# Fitting a nanobody to a DUF4442 protein

How does a binder cover a greasy surface that is edged with positive charge? The site studied here, on a DUF4442 domain-containing protein from Lunatimonas, mixes tryptophan, leucine and methionine with lysine and arginine, mostly on helices. A binder has to bury the nonpolar groups while leaving the charged ones access to water or a polar partner. All structures and binding outcomes below come from computer prediction, and none has been measured.

The target sequence: MTTKSKLMNPIQEKFARNMMNPLKFRWFLLTKLPSVLFWGVKVNRLDQSYCELSLPYRWSTKNPFRSIYFAALSGTAELASGILCMLHLTGTGSFSMLVTGFEANFYKKATGTTRFICKDGDKLRAMLNTLKEPGQTATFIMEVVGLNAEGNSIGAFKLTWSFKKKG

The starting nanobody: QVQLQESGGGLVQAGGSLRLSCAASGTISSILGMGWYRQAPGKERELVAGITSRGITIYADSVKSRFTISRDNAKNTVYLQMNSLKPEDTAVYYCAATGRDAFAPPYWGQGTQVTVSS

Backbone model:
């Protein structure tokens, strides 16, 4: 079947391996996004289509009601979509990216390790391919679901990302 | 542009110690953190230790408690103190600097050979 090399270039493949390497991911967080490191976020799976992060219930993520603080949930959801954005932008030229919208609905308390899944990588790639000339911009809504250990949704998130082709 | 110059490598007996140095020059204000990577023949380059501009450190499990990374901010130099060296630590050690651009690769030094004989 069409190989992984046709789905990601070598730079993107290395980015995915680095993010899935626990020490390198923690180094990325410590240097680029230290708040998330403080929460203990881990990358469970990353490929061109799919990103799954985990967020533990622990001292640094708790709220006063024995569940995970909504900002940690929200930041982890944002990162799940953001890592897919970074994967698709690395090695493709100059782009900027910025979250410009955020919507969340919370359905259940998150009382344990929570998984955050974004599956929009292929749609994202297709959208990014339409930006060909410097100065072109677009927005794209990415959906993230938060799941508890039992597989039940604790929340659903929509992240609006803005992209600009720089050169 | 950032330039990195490593020094301090060499040949040492198992159980011995070495101290590596990495001096950074150029656009220093763009550096968020510096670290040491190593690459043994036939293996991928692995992160060994890192230190941020504010002194926060991380270590690979294989070197924890034996290696210490430190930073002299005034000299823009990082050091890797390597104690209780093992033959498995034999590799080319590279200094790297991480910049502010989320998409740019790290800046790399030329590497310094560390050989630990049994």
């Amino acid at each position: 079947m069409t190989t992984k090399s046709k789905l990601m270039n070598p730079i993107q493949e290395k980015f995915a391996r680095n993010m899935m390497n626990p020490l390198k991911f923690r180094w990325f967080l410590l240097t680029k996004l230290p708040s998330v490191l403080f929460w203990g976020v881990k990358v469970n799976r990353l490929d061109q289509s799919y990103c799954e992060l985990s967020l533990p219930y622990r001292w640094s993520t708790k709220n006063p009601f024995r569940s995970i603080y909504f900002a940690a949930l929200s930041g982890t959801a944002e990162l799940a979509s953001g890592i897919l954005c970074m994967l698709h932008l690395t090695g493709t030229g100059s782009f900027s990216m910025l979250v410009t919208g955020f919507e969340a609905n919370f359905y259940k308390k998150a009382t344990g390790t929570t998984r955050f899944i974004c599956k929009d990588g292929d749609k994202l790639r297709a959208m990014l391919n339409t930006l060909k000339e410097p100065g072109q911009t677009a927005t794209f809504i990415m959906e993230v679901v938060g799941l508890n250990a039992e597989g039940n949704s604790i929340g659903a998130f929509k992240l609006t990302w803005s992209f600009k082709k720089k050169g | 542009q950032v330039q990195l110059q490593e020094s301090g490598g060499g040949l040492v007996q198992a159980g011995g110690s070495l101290r590596l140095s990495c001096a950074a020059s150029g656009t220093i204000s763009s550096i968020l953190g510096m670290g040491w990577y190593r690459q043994a023949p036939g293996k991928e380059r692995e992160l060994v230790a890192g230190i941020t501009s504010r002194g926060i450190t991380i270590y690979a499990d294989s070197v924890k408690s034996r290696f210490t990374i430190s930073r002299d901010n005034a000299k823009n130099t990082v050091y890797l103190q390597m104690n209780s060296l093992k033959p498995e630590d034999t590799a080319v050690y590279y200094c790297a600097a991480t910049g502010r651009d989320a998409f740019a690769p790290p800046y790399w030094g030329q590497g310094t050979q560390v050989t630990v004989s049994s």

Residues are numbered sequentially along each chain, without an antibody numbering scheme. Each round alters the incumbent, the best design up to that point, and is compared with it.

At the outset, the binder's framework supplies a salt bridge from Glu44 to target Arg17 and a backbone hydrogen bond from Arg45 to target Lys24, while its Leu47 rests against target Leu23, Lys24 and Trp27. Of the three binding loops, CDR1 meets target Thr31 and Lys32, and CDR2 covers Leu23, Trp27 and Leu30. CDR3 hydrogen-bonds to target Lys32 and reaches a nonpolar patch of Met86, Leu89 and Met97.

## The loops along the target's tryptophan helix

Round 1 changes binder Met34 to Tyr and Ala102 to Asp. The methionine only grazes target Trp27, and the alanine lies at the fringe of target Lys32 and Met86. Predicted binding is reduced, and neither change is kept. Tyr34 makes no more of Trp27 than methionine did. Asp102 forms a salt bridge with target Lys32, but the backbone hydrogen bond from binder Asp101 to that lysine disappears. The new charge pair may come at the expense of an existing bond, though the tyrosine could also be responsible.

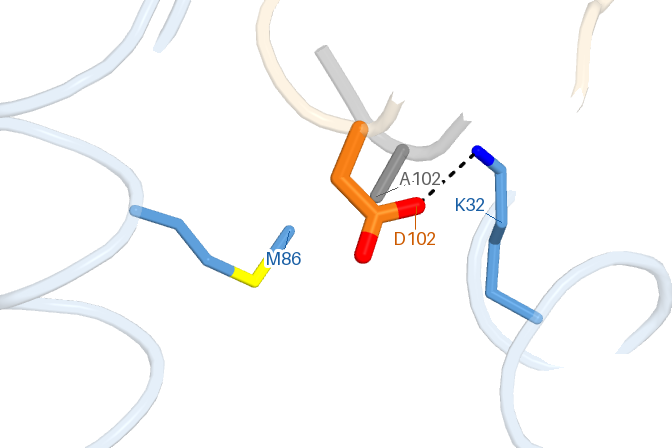
Ala102 to Asp beside target Lys32 and Met86, with the old side chain in gray, the new one in orange and the target's residues in blue. Here and below, any dashes link polar atoms that lie close in one sampled model; the discussion ignores those that don't recur across predictions.

Round 2 takes binder Ile51 to Arg and Thr52 to Val. Ile51 brushes target Trp27, while Thr52 sits against Trp27 and Leu30. The variant ranks far worse and is dropped. It cannot be placed reliably on the target, so there are no new contacts to read. Position 51 usually faces a nanobody's core, where a charge would be costly, but the loss of the threonine's hydroxyl may matter too.

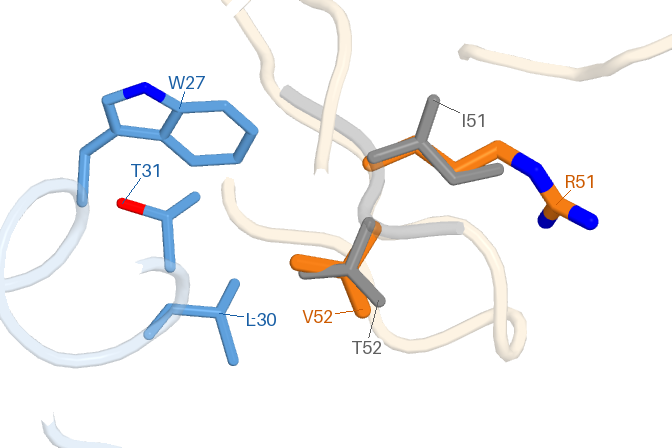
Thr52 to Val and Ile51 to Arg, with target Trp27, Leu30 and Thr31.

In round 3, binder Ile56 goes to Arg and Gly99 to Val. The isoleucine leans on target Leu30, and the glycine hydrogen-bonds through its backbone to target Lys32. Predicted binding is improved, and this design becomes the incumbent. Both contacts persist. Arginine's hydrocarbon stem can cover a leucine while its tip stays in water, and valine may stiffen CDR3 without disturbing the backbone bond. Either change could account for the gain.

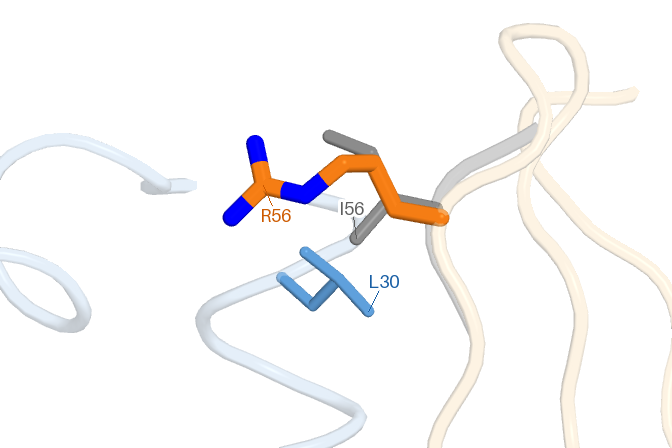
Ile56 to Arg next to target Leu30.

## CDR2 and its surroundings

Round 4 makes a single change, binder Ile58 to Leu, at a residue that lies against target Leu23 and Trp27. Predicted binding is essentially unchanged, so Ile58 stays. The leucine keeps target Leu23 and exchanges Trp27 for Arg26 and Leu30. These two isomers appear to cover the helix about equally well.

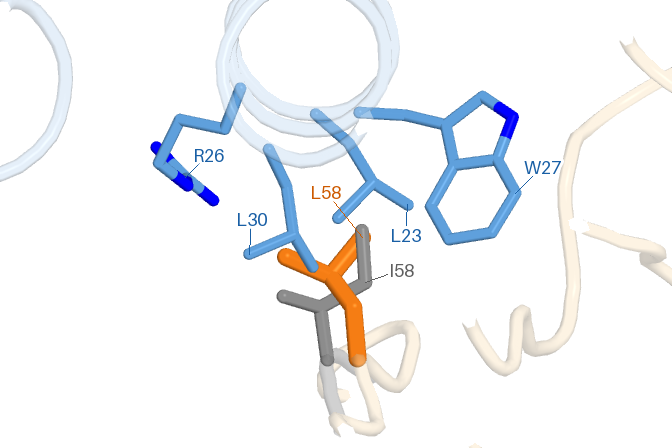
Ile58 to Leu among target Leu23, Arg26, Trp27 and Leu30.

Round 5 pairs binder Gly50 to Ala with Ala102 to Ser. Gly50 just skims target Trp27, and Ala102 is only marginally in touch with target Lys32 and Met86. The design ranks far worse, and the incumbent stands. No dependable binding position emerges, although each change adds very little bulk. Perhaps the absence of a side chain at binder position 50 leaves room for the target's tryptophan, but the serine cannot be ruled out.

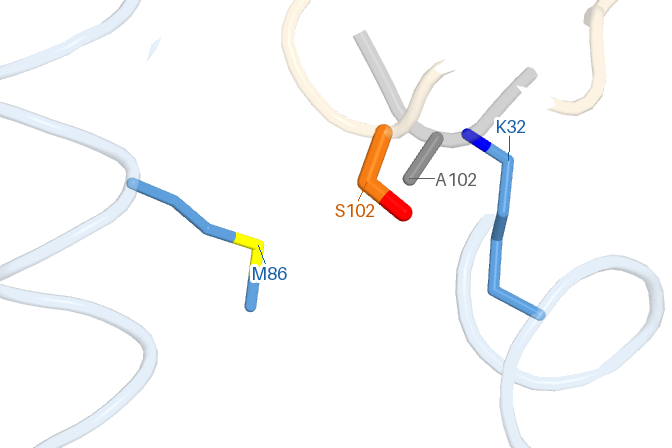
Ala102 to Ser near target Lys32 and Met86.

Round 6 changes binder Gly50 to Arg and Tyr59 to Arg. The glycine borders target Trp27, and the tyrosine has a glancing contact with target Leu23. Predicted binding is greatly reduced, and the pair is discarded. The placement of the binder is again uncertain. Crowding at position 50 is plausible, as is repulsion from adding positive charge near an already basic helix.

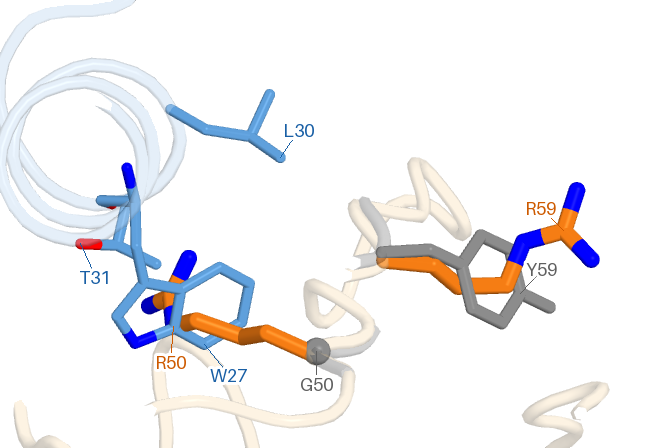
Gly50 to Arg and Tyr59 to Arg, superimposed on the incumbent's pose, with target Trp27, Leu30 and Thr31.

Round 7 combines binder Gly50 to Leu, at the edge of target Trp27, with Asp101 to Thr, at a residue whose backbone bonds to target Lys32. This variant ranks far worse and is set aside, with no trustworthy arrangement of the complex. Small, charged and large nonpolar replacements for Gly50 have now all accompanied large losses. That suggests a lack of space, although each came with a second change, here the removal of a negative charge near a lysine.

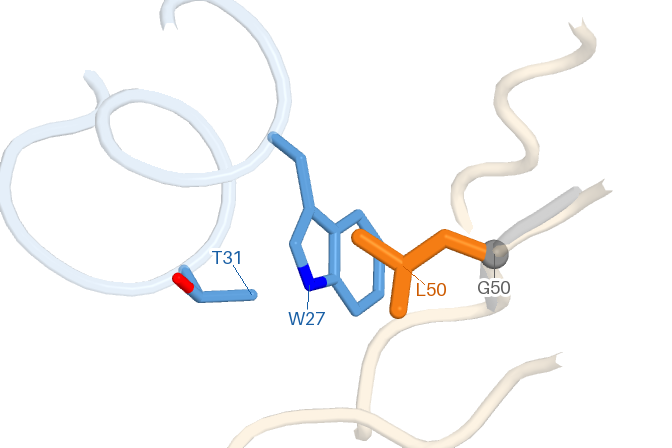
Gly50 to Leu, overlaid on the incumbent's pose, with target Trp27 and Thr31.

Round 8 trims binder Ile51 to Val and Thr52 to Ala. In the incumbent, Ile51 lightly touches target Trp27 and Thr52 contacts target Leu30. Predicted binding is sharply reduced, so both original residues remain. Val51 and Ala52 keep those same partners, and the contacts therefore do not explain the loss. Taken with round 2, the result suggests that this pair helps hold CDR2 in shape.

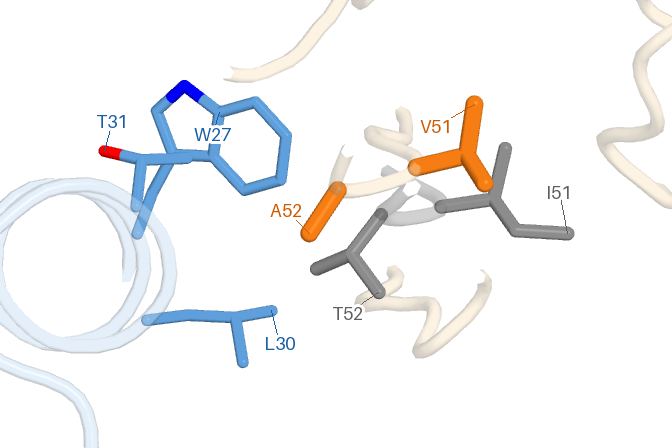
Thr52 to Ala and Ile51 to Val, with target Trp27, Leu30 and Thr31.

## CDR1 and the neighboring contacts

Round 9 changes binder Leu32 to Asn and Arg56 to Val. The leucine nestles against target Thr31 and Lys32, and the arginine against target Leu30. The result ranks worse and is not carried forward. Val56 still meets Leu30. Asn32 replaces the leucine's packing with a hydrogen bond to the backbone of target Thr31, and the incumbent's hydrogen bond from binder Thr98 to target Trp27 is lost. An exposed polar bond may be poor compensation for nonpolar burial, though giving up Arg56 could also contribute.

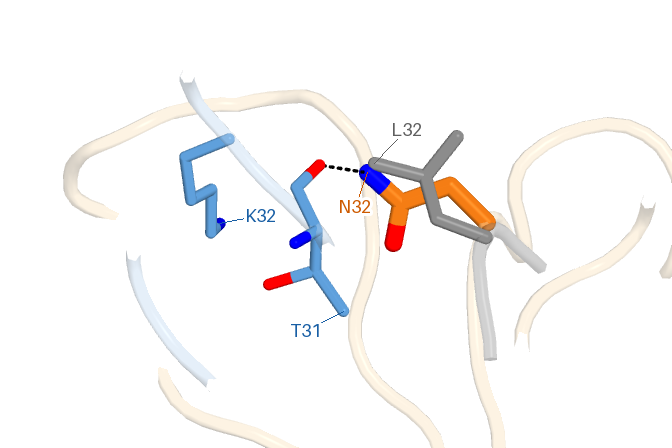
Leu32 to Asn beside target Thr31 and Lys32.

Round 10 changes only binder Met34 to Ile, where the methionine grazes target Trp27. Predicted binding is improved, and Ile34 joins the incumbent. The contact with Trp27 remains faint, and the bond from binder Thr98 to that tryptophan is lost here too, so it appears dispensable. The gain belongs to this change, yet no new contact accounts for it. A branched, less flexible side chain may support CDR1 better.

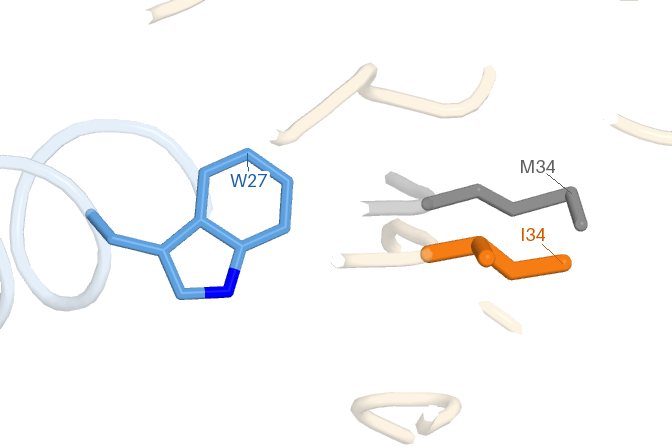
Met34 to Ile near target Trp27.

Round 11 takes binder Leu32 to Tyr and Tyr59 to Pro. Leu32 lies against target Thr31 and Lys32, while Tyr59 skims target Leu23. The pair ranks far worse and is rejected. The prediction offers no reliable complex. A tyrosine ring may fit the leucine's place poorly, and proline, lacking a backbone NH, could disrupt the strand that follows CDR2.

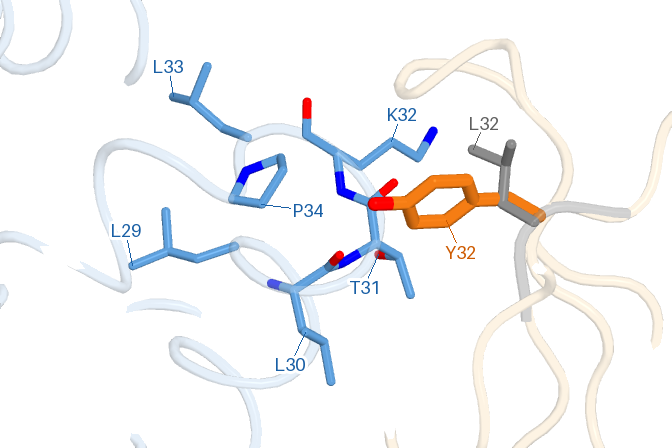
Leu32 to Tyr, superimposed on the incumbent's pose, with target residues Leu29 through Pro34, including Thr31 and Lys32.

## The nonpolar faces under the loops

Round 12 changes binder Ile34 back to Met, at the margin of target Trp27, and Phe103 to Leu. In the incumbent the phenylalanine contacts target Leu89 and Met97. Predicted binding is about unchanged, and the incumbent is retained. Met34 still only grazes Trp27, while Leu103 reaches target Met86 as well as Leu89 and Met97. Since methionine ranked below isoleucine in round 10, the leucine may be offsetting that cost.

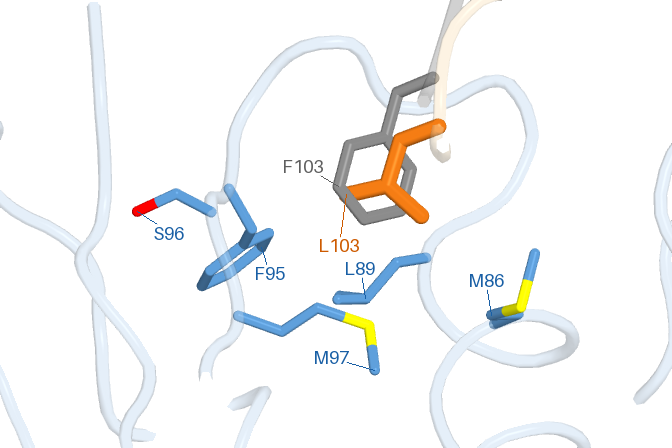
Phe103 to Leu with target Met86, Leu89, Phe95, Ser96 and Met97.

Round 13 changes binder Ile34 to Trp and Ile51 to Trp, both at the periphery of target Trp27. Predicted binding is much reduced, and the isoleucines stay. The binder has no convincing placement. Both positions typically point into the nanobody, where bulky rings could distort the loops.

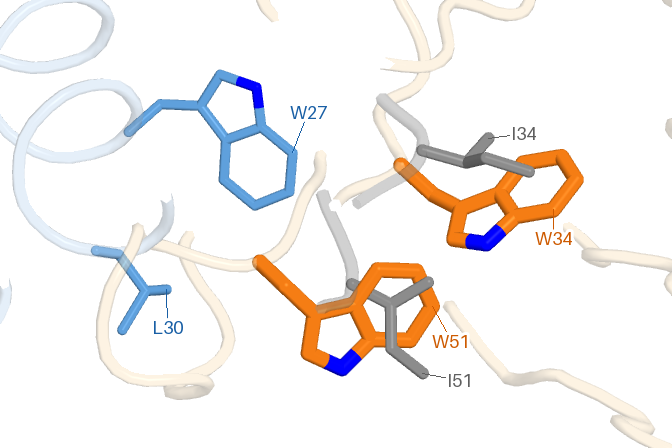
Ile51 to Trp and Ile34 to Trp, overlaid on the incumbent's pose, with target Trp27 and Leu30.

Round 14 tries binder Ile58 to Leu in the present incumbent, where the isoleucine touches target Leu23, Arg26 and Trp27. The design ranks about level and is not adopted. Leu58 contacts target Leu23, Arg26 and Leu30, again trading Trp27 for a neighbor with no evident benefit.

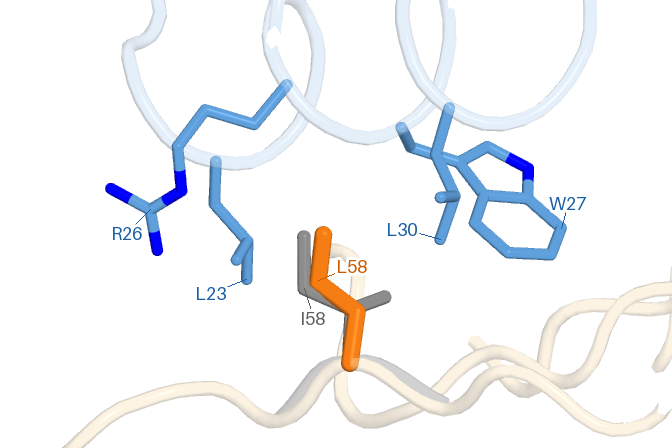
Ile58 to Leu against target Leu23, Arg26, Trp27 and Leu30.

Round 15 joins binder Ile58 to Leu with Phe103 to Leu. The old residues touch target Leu23, Arg26 and Trp27, and target Leu89 and Met97, respectively. The combination ranks better and becomes the incumbent. This time Leu58 keeps all the isoleucine's partners, and Leu103 again adds target Met86. Because Leu58 alone was neutral, Leu103 is the likelier source, perhaps fitting the patch better than a flat ring. It has not been tried alone, however, and the gain may need both changes.

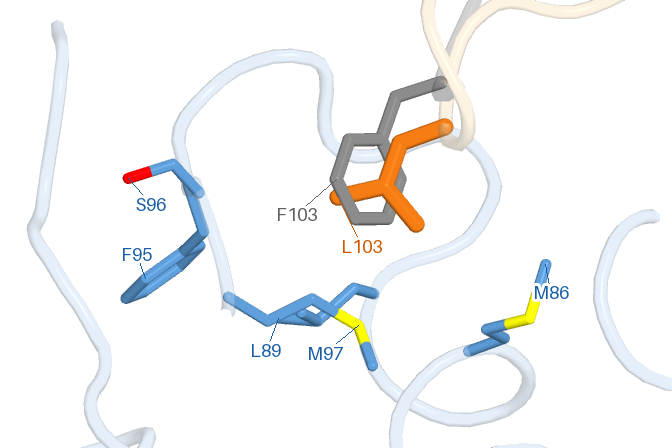
Phe103 to Leu at the target patch of Met86, Leu89, Phe95, Ser96 and Met97.

Round 16 changes binder Ile51 to Tyr and Tyr59 to Gln, residues that lightly touch target Trp27 and Leu23, respectively. Predicted binding is greatly reduced, and the incumbent holds. The binder shifts on the target, and neither new residue keeps a consistent contact. Every replacement of Ile51, whether smaller, larger or charged, has been part of a large loss. That fits a structural role, although a partner change was always present.

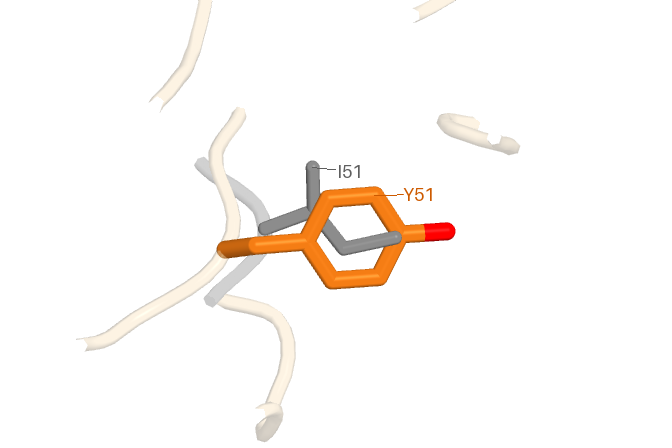
Ile51 to Tyr, with the old binder laid onto the new pose and no target residue near enough to draw.

## The interface as a whole

The best design is the one from round 15. It ranks far better than the start, and its interface is predicted with confidence. It carries Met34 to Ile, Ile56 to Arg, Ile58 to Leu, Gly99 to Val and Phe103 to Leu.

Its sequence: QVQLQESGGGLVQAGGSLRLSCAASGTISSILGIGWYRQAPGKERELVAGITSRGRTLYADSVKSRFTISRDNAKNTVYLQMNSLKPEDTAVYYCAATVRDALAPPYWGQGTQVTVSS

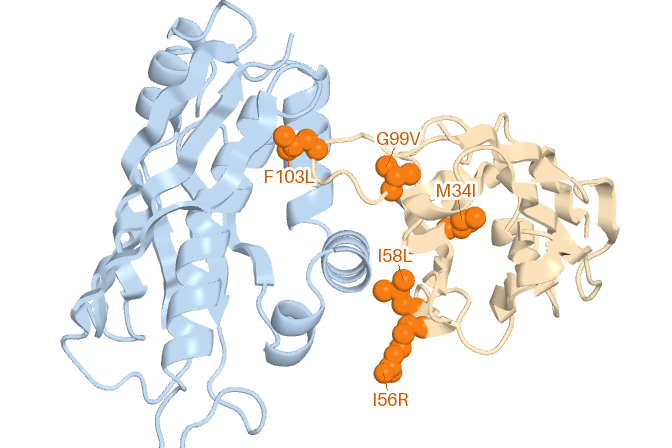
The final complex, with the target in pale blue, the binder in pale orange and the side chains that differ from the start as orange spheres.

The predictions favor close, largely aliphatic coverage of the target's Leu23, Trp27 and Leu30. The binder provides it with Leu47, Thr52, the stem of Arg56, and leucine or isoleucine at 58. Isoleucine is preferred to methionine at binder position 34, and Leu103, at least alongside Leu58, suits the target's Met86, Leu89 and Met97.

Target Lys32 is met by packing from binder Leu32 and Thr98 and by backbone hydrogen bonds from Val99 and Asp101. The framework keeps binder Glu44 paired with target Arg17 and the backbone of Arg45 bonded to target Lys24, though these were never varied.

With the caution that the evidence comes from paired changes, the predictions favor leaving binder Gly50, Ile51, Thr52, Tyr59 and Ala102 alone. They discourage large rings at 34 and 51, and polar replacements for Leu32 or Ala102, even when these offer a new hydrogen bond or salt bridge.